# Tuning a helical minibinder against an AraC family regulator

The target is an AraC family transcriptional regulator from Clostridia, or possibly one domain of it. Its site combines helical surfaces with a short neighboring loop.

Target sequence: MTQYFSQQTELIKEIHQQLTEHLDQRFTIAELSKQYLINTSTLKEIFKAVYGQPIATYMKEFRVRQAMKLLRETDASIADIANQVGYETQGKFSKAFKDVVQVLPTEYRKMQH

Starting minibinder, 79 residues: MSEEEILKILKEILGNQAEFKKQVKKGKMSKSKQKLIMNRWKREINFLKKEDKKGKLKKLVKKAQKTHKKLEKLLKEMQ

The two are predicted to dock like this:
Amino acid sequence: MTQYFSQQTELIKEIHQQLTEHLDQRFTIAELSKQYLINTSTLKEIFKAVYGQPIATYMKEFRVRQAMKLLRETDASIADIANQVGYETQGKFSKAFKDVVQVLPTEYRKMQH
Amino acid sequence: MSEEEILKILKEILGNQAEFKKQVKKGKMSKSKQKLIMNRWKREINFLKKEDKKGKLKKLVKKAQKTHKKLEKLLKEMQ
């Protein structure tokens, strides 16, 4: 199975690019499965084999890391950053950010100065 | 790989090849995605052929290969 999954590198890199280049959008496993014509169980296994984590966990951490960059490099509001990295509400964003970084986005930004 | 694992994946490929044909005929798939998927299946089918060491799934492998070639011809004719 691992050798089978390693042959899917081109596919999984394309999916990763779609996910990370459109952070303001969310894609379900079912949507990706239909889009690339690959079964959901196989998609989950390949992504985890290549990137080390399930898609949902990986994308949560990726979105938060991108938000950390925006907090450091721009004056964008917390609400605007939340929307840019794909959270419907500032509250959902702040909870996810704290879960990953262990401080609130506003606290993180203050620490940078 | 076990024969059961190979059989499962080959059946999934065949089902998805049928869906691919439908989507391409409806114009619902970009040329870059068509190429990505077709290249993936060519590699997968060749890999599964080698994993079927006893040749018990030879008919199914040949069906997937034949369908793949028919899809290649379809894509060239639609250019």

All structures and binding effects described here are computed, not measured.

Initially, binder helix 1 touches the target's Tyr4 and its loop residues Leu37 and Asn39. Helix 2 runs along the target from Gln3 to Glu14 and also meets Tyr36 and Leu37. Each candidate changes binder residues in the template, the best design so far, and is compared with it.

## Asn16→Ser/Arg40→Glu/Arg43→Gln

Any binding penalty from these changes?

Result: Yes, a large predicted penalty. In the template, Asn16 and Arg40 hydrogen-bond to the target's backbone, and Arg43 forms a salt bridge with target Glu10. The candidate cannot be placed reliably, but removing positive charge and adding an acid near Glu10 may be costly.

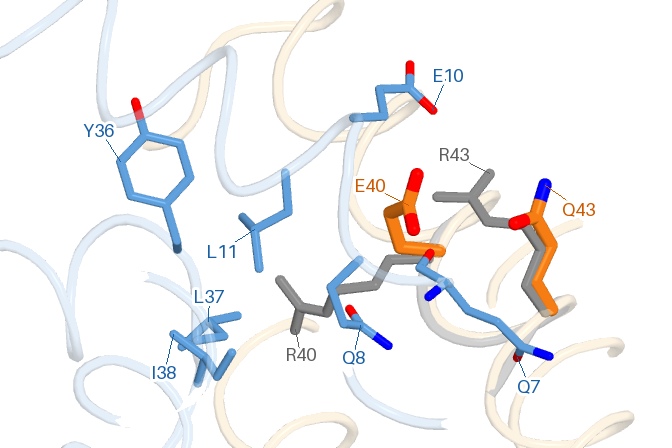
Arg40→Glu/Arg43→Gln laid onto the template's pose near target Glu10, Tyr36 and Leu37, with old side chains gray, new ones orange and target residues blue. Here and below, any dashes link polar atoms that lie close in one sampled model; the text follows the consensus of the predictions, so the two can differ.

## Glu19→Lys/Phe47→Leu

Is this candidate a weaker or stronger partner for the target?

Result: Apparently neither, by prediction. Leu47 keeps target Tyr4 but loses Gln3 and Gln7, and Lys19 only grazes target Leu37. A new hydrogen bond from binder Glu12 to target Thr42 may compensate. The template stays.

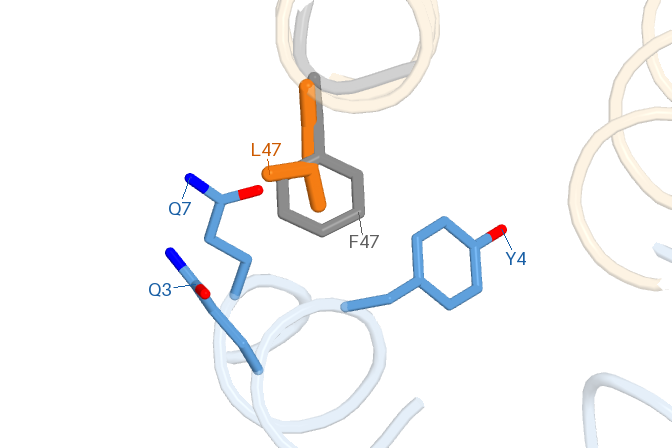
Phe47→Leu beside target Gln3, Tyr4 and Gln7.

## Asn16→Phe/Glu44→Gln

Gain, loss or no change from this pair?

Result: A predicted gain. Phe16 gives up a hydrogen bond to the backbone of target Leu37 but spreads across Leu37, Ile38 and Asn39. Gln44 keeps the bond to target Tyr4 while losing Gln8. Binder Gln23 and Met29 also pick up contacts. Broader coverage of the loop plausibly helps, though neither change is tested alone. This becomes the template.

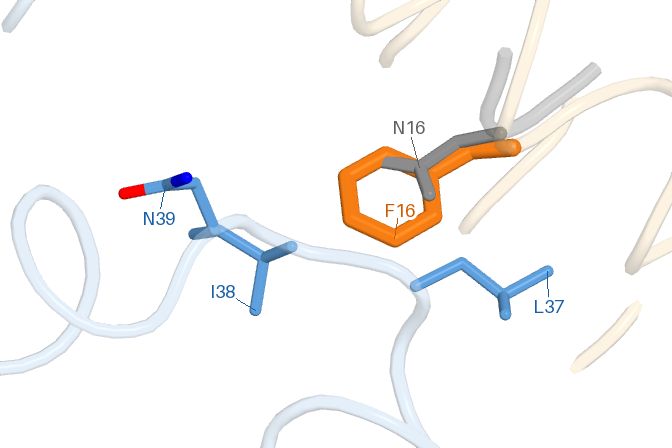
Asn16→Phe beside target Leu37, Ile38 and Asn39.

## Phe16→Leu/Lys33→Arg/Phe47→Tyr

Do these changes make a better binder?

Result: No, a far worse one in the model. Leu16 reaches only Leu37 of the target loop. Tyr47 keeps the old ring's partners, and Arg33 adds a hydrogen bond to target Gln18. Reduced loop coverage is one suspect, and Tyr47's added hydroxyl another.

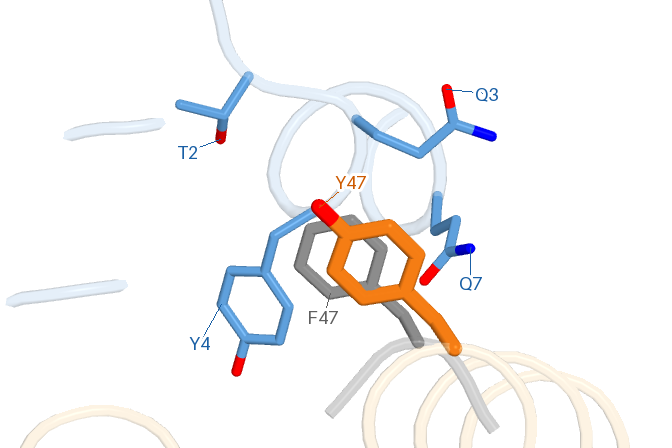
Phe47→Tyr near target Gln3, Tyr4 and Gln7.

## Phe16→Asn/Phe47→Asp

Could you tell me whether this pair improves affinity?

Result: No, predicted affinity drops sharply. No dependable pose emerges. Small polar groups replace the rings covering the target's loop and Tyr4 patch, probably sacrificing nonpolar packing at both.

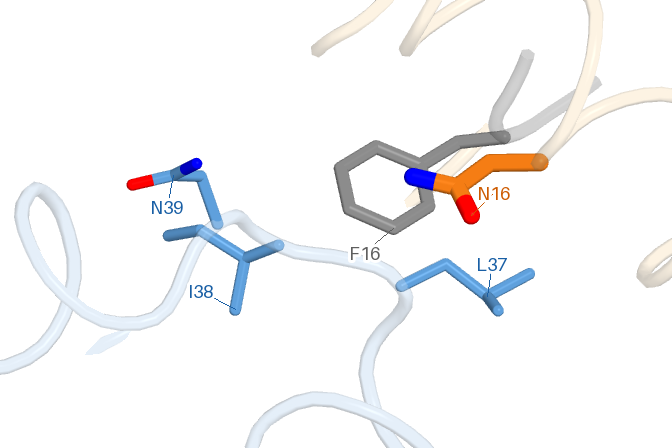
Phe16→Asn near target Leu37, Ile38 and Asn39.

## Ile9→Leu/Glu19→Lys

Is there a binding penalty here?

Result: Yes, a heavy one is predicted. The template's Ile9 rests on target Tyr4 and its Glu19 on target Leu37, but this candidate's placement is uncertain. Lys19 was tolerated in an earlier combination, hinting that shape at position 9 matters.

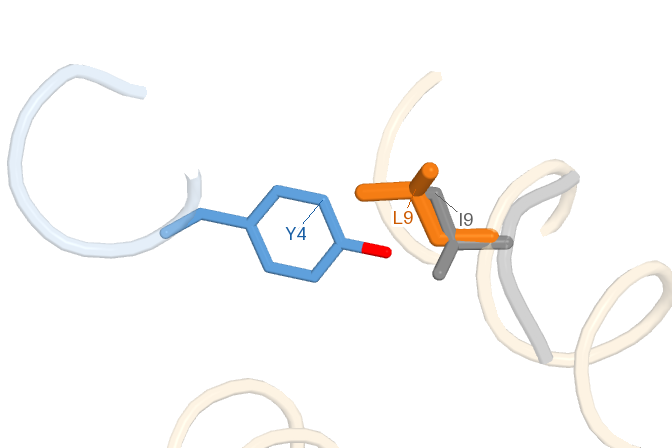
Ile9→Leu beside target Tyr4.

## Phe16→Leu/Phe47→Tyr

Does this pair make a weaker or stronger partner?

Result: Much weaker, the prediction suggests. Leu16 again loses target Ile38 and Asn39, and Tyr47 now loses target Tyr4. The earlier drop therefore does not require Lys33→Arg, though these two changes remain unseparated.

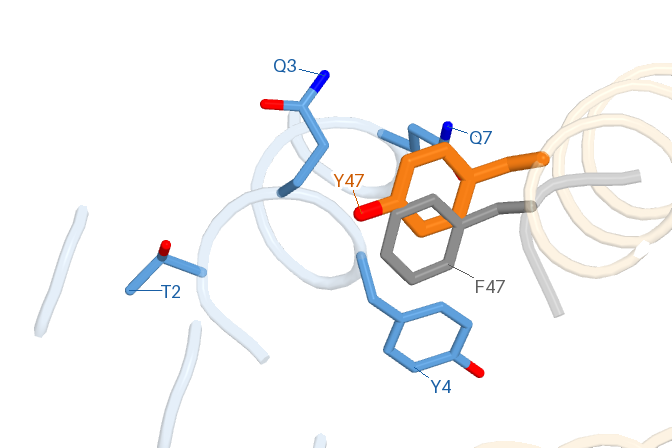
Phe47→Tyr alongside target Gln3, Tyr4 and Gln7.

## Ile9→Val/Gln23→Ala/Arg43→Pro

Gain, loss or no change from this trio?

Result: A computed loss. Val9 scarcely reaches target Tyr4, Ala23 loses the backbone hydrogen bond to target Lys34, and Pro43 trades the salt bridge with target Glu10 for contact with Gln7. Proline may also distort helix 2, where neighboring Gln44 loses its bond to target Tyr4.

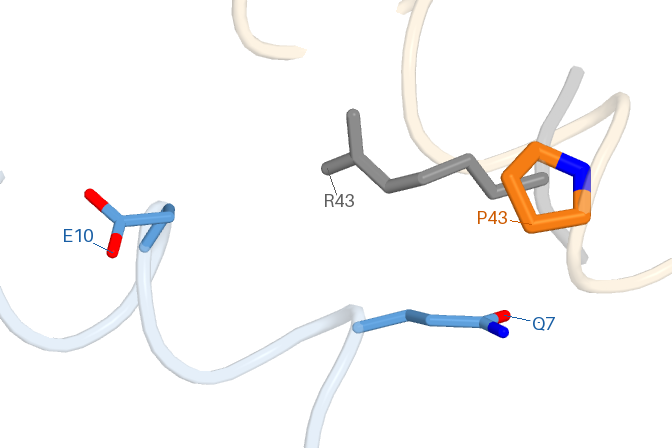
Arg43→Pro near target Gln7 and Glu10.

## Ile9→Phe/Phe20→Val/Ile37→Phe

Do these nonpolar swaps make a better binder?

Result: No, a far worse one is expected. The original side chains fit against target Tyr4, Tyr36 and Leu37. With no trustworthy pose, we can only infer that redistributing their bulk spoils the fit.

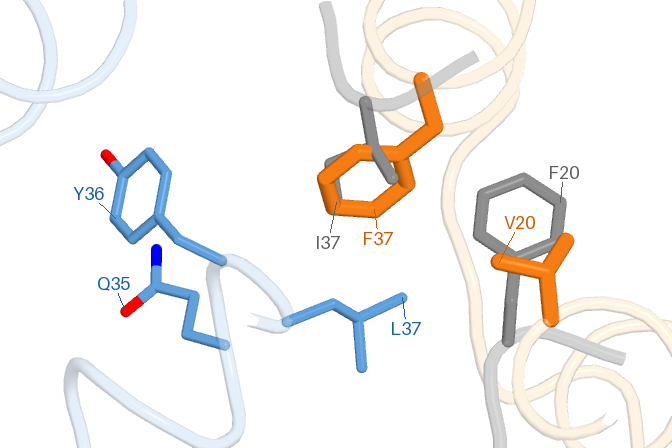
Ile37→Phe/Phe20→Val near target Gln35, Tyr36 and Leu37.

## Phe16→Val/Lys33→Gln

Would you say this pair improves affinity?

Result: No, modelled affinity falls steeply. The binder finds no convincing position. Valine is probably too short to cover the target loop as Phe16 does, and Gln33 may not reproduce lysine's packing against target Tyr36.

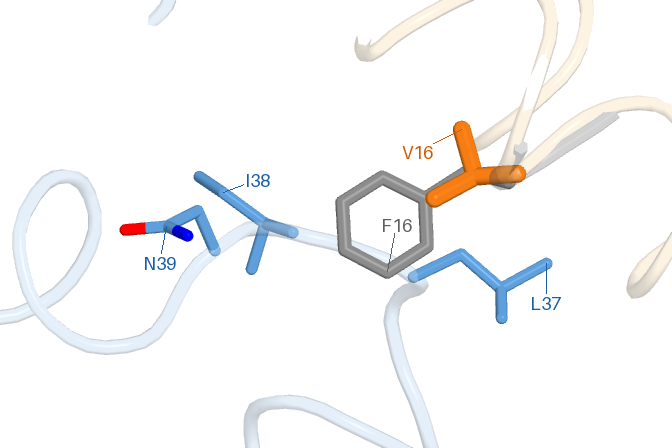
Phe16→Val beside target Leu37, Ile38 and Asn39.

## Met29→Tyr/Lys33→Met/Phe47→Leu

Any cost to binding from these changes?

Result: Yes, a large computed cost. All three positions keep their partners, and Tyr29 replaces binder Gln23 in bonding to the backbone of target Lys34. Binder Ile37 and Arg40 lose target Tyr36 and Gln8, respectively, but the contacts hardly explain so large a drop.

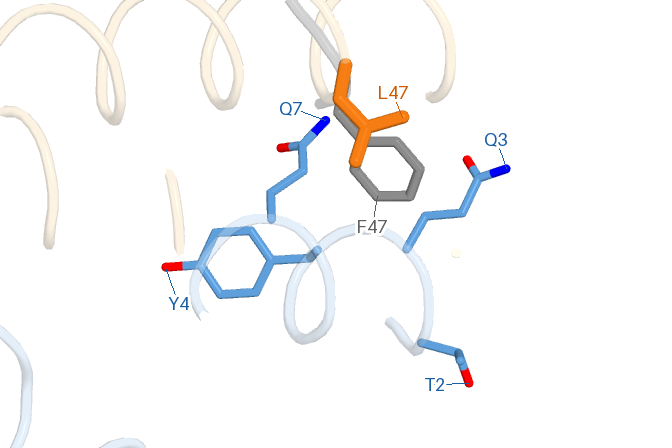
Phe47→Leu near target Gln3, Tyr4 and Gln7.

## Lys33→Tyr/Arg40→Leu

Is this candidate a weaker or stronger partner?

Result: Weaker, it appears from the model. Tyr33 adds contacts with target Leu11 and Glu14, while Leu40 meets target Leu11 and Ile38 without arginine's backbone bonds. The binder shifts, and its Ile9, Gln23 and Met29 lose contacts, perhaps outweighing the new hydrogen bonds elsewhere.

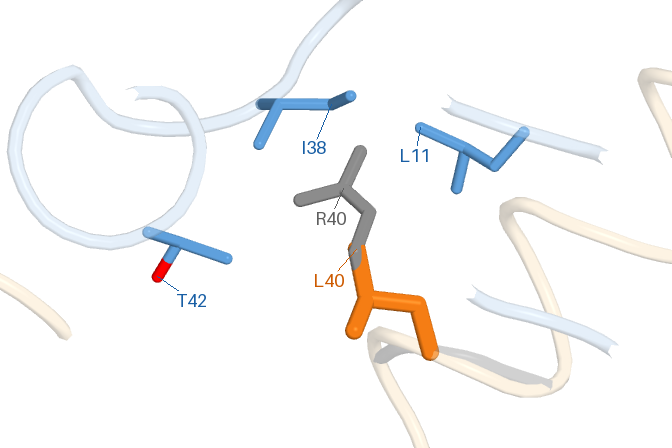
Arg40→Leu near target Leu11 and Ile38, with the old binder laid onto the new pose.

## Ile9→Met/Glu19→Asp/Arg40→Leu

Gain, loss or no change this time?

Result: A large predicted loss. The pose is unresolved. Leu40 cannot make arginine's hydrogen bonds, and the other changes may disturb packing against target Tyr4 and Leu37.

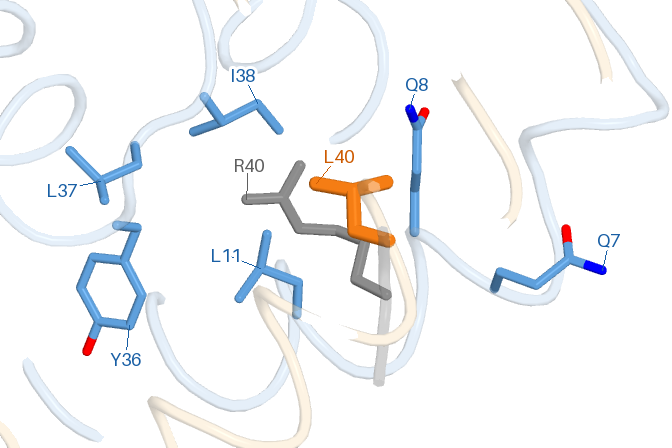
Arg40→Leu near target Leu11, Tyr36 and Leu37.

## Phe16→Trp/Ile37→Thr

Does this pair make a better binder?

Result: No, a much worse one by prediction. There is no reliable pose to inspect. Tryptophan may be too bulky for the target loop, while threonine offers target Tyr36 and Leu37 less nonpolar surface than isoleucine.

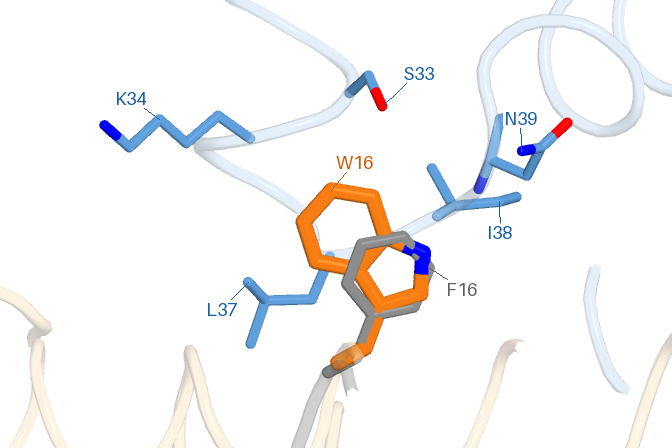
Phe16→Trp near target Leu37, Ile38 and Asn39.

## Glu12→Gly/Arg40→Tyr

Can you tell whether these changes improve affinity?

Result: No, predicted affinity is about steady. Position 12 only brushes target Asn39 either way. Tyr40 lies against target Leu11 and Ile38, and binder Lys33 and Trp41 gain bonds to the target's backbone, possibly offsetting those lost with arginine. The template stays.

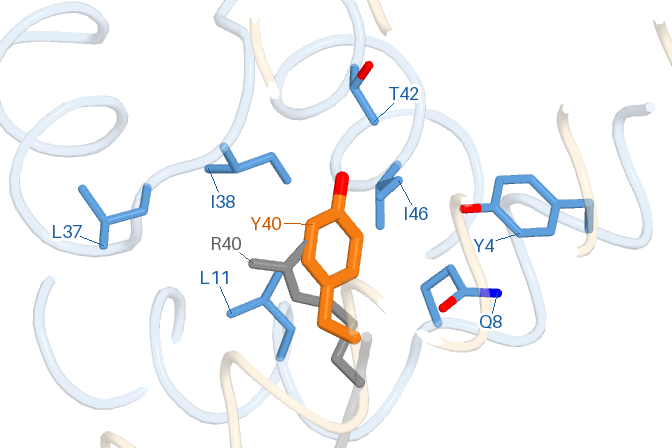
Arg40→Tyr near target Leu11, Leu37 and Ile38.

## Ser32→Arg/Lys33→Arg/Arg40→Ser

Any binding penalty from this trio?

Result: None; it's a predicted bonus. Where Ser32 had no steady partner, Arg32 forms a salt bridge with target Glu14. Arg33 covers target Gln35 as well as Tyr36. Ser40 makes little contact, but binder Met1 and Leu48 now reach target Tyr4. Charge pairing and reduced bulk at position 40 could both contribute. This becomes the template.

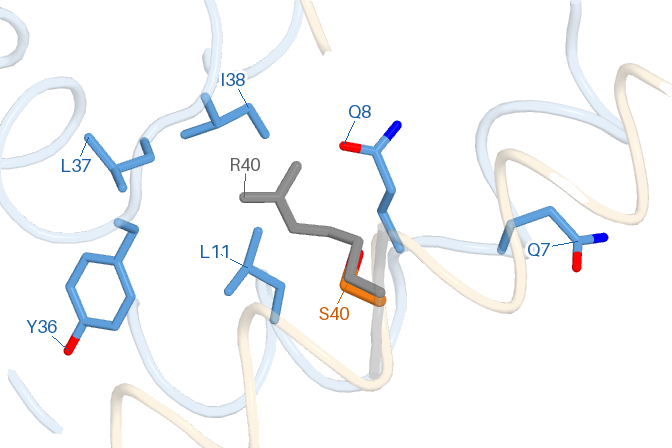
Arg40→Ser near target Gln7, Gln8 and Leu11.

## Leu36→Val/Leu57→Gln

Is this candidate a weaker or stronger partner for the target?

Result: Stronger, the prediction suggests. Val36 keeps target Leu11 and Glu14 while releasing Glu10 and Tyr36, and binder Arg32 gains a hydrogen bond to target Gln17. The smaller valine may let helix 2 settle better. Position 57 has no steady target contact either way, though an indirect effect is possible. Both changes are kept.

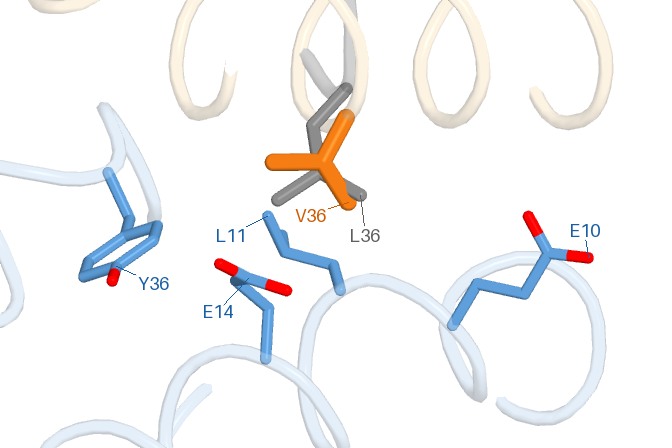
Leu36→Val near target Glu10, Leu11, Glu14 and Tyr36.

## What this target wants from a binder

The best design carries Asn16→Phe/Ser32→Arg/Lys33→Arg/Leu36→Val/Arg40→Ser/Glu44→Gln/Leu57→Gln and is predicted to be far better than the start.

Final sequence: MSEEEILKILKEILGFQAEFKKQVKKGKMSKRRQKVIMNSWKRQINFLKKEDKKGKQKKLVKKAQKTHKKLEKLLKEMQ

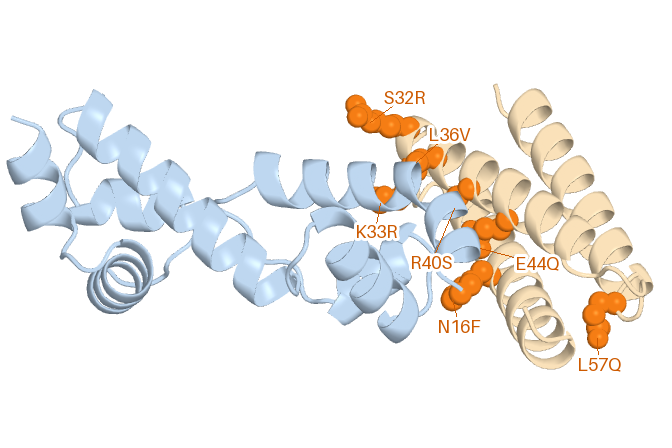
The final complex, with the target pale blue, the binder pale orange and side chains that differ from the start as orange spheres.

The predictions favor two nonpolar patches. Binder Phe16 spans the target's Leu37 loop, supported by Glu19, Phe20 and Trp41. Binder Ile9, Phe47 and Leu48 gather around target Tyr4, with Gln44 supplying hydrogen bonds.

Along helix 2, they favor arginines at 32 and 43 to pair with target Glu14 and Glu10, and at 33 to reach target Gln18 and Tyr36. Compact Val36 and Ser40 suit the surface over target Leu11.

They argue against replacing Phe16, Ile9 or Ile37, or putting proline in helix 2: every candidate that does so fares worse. Because changes always come in groups, each of these preferences remains an inference.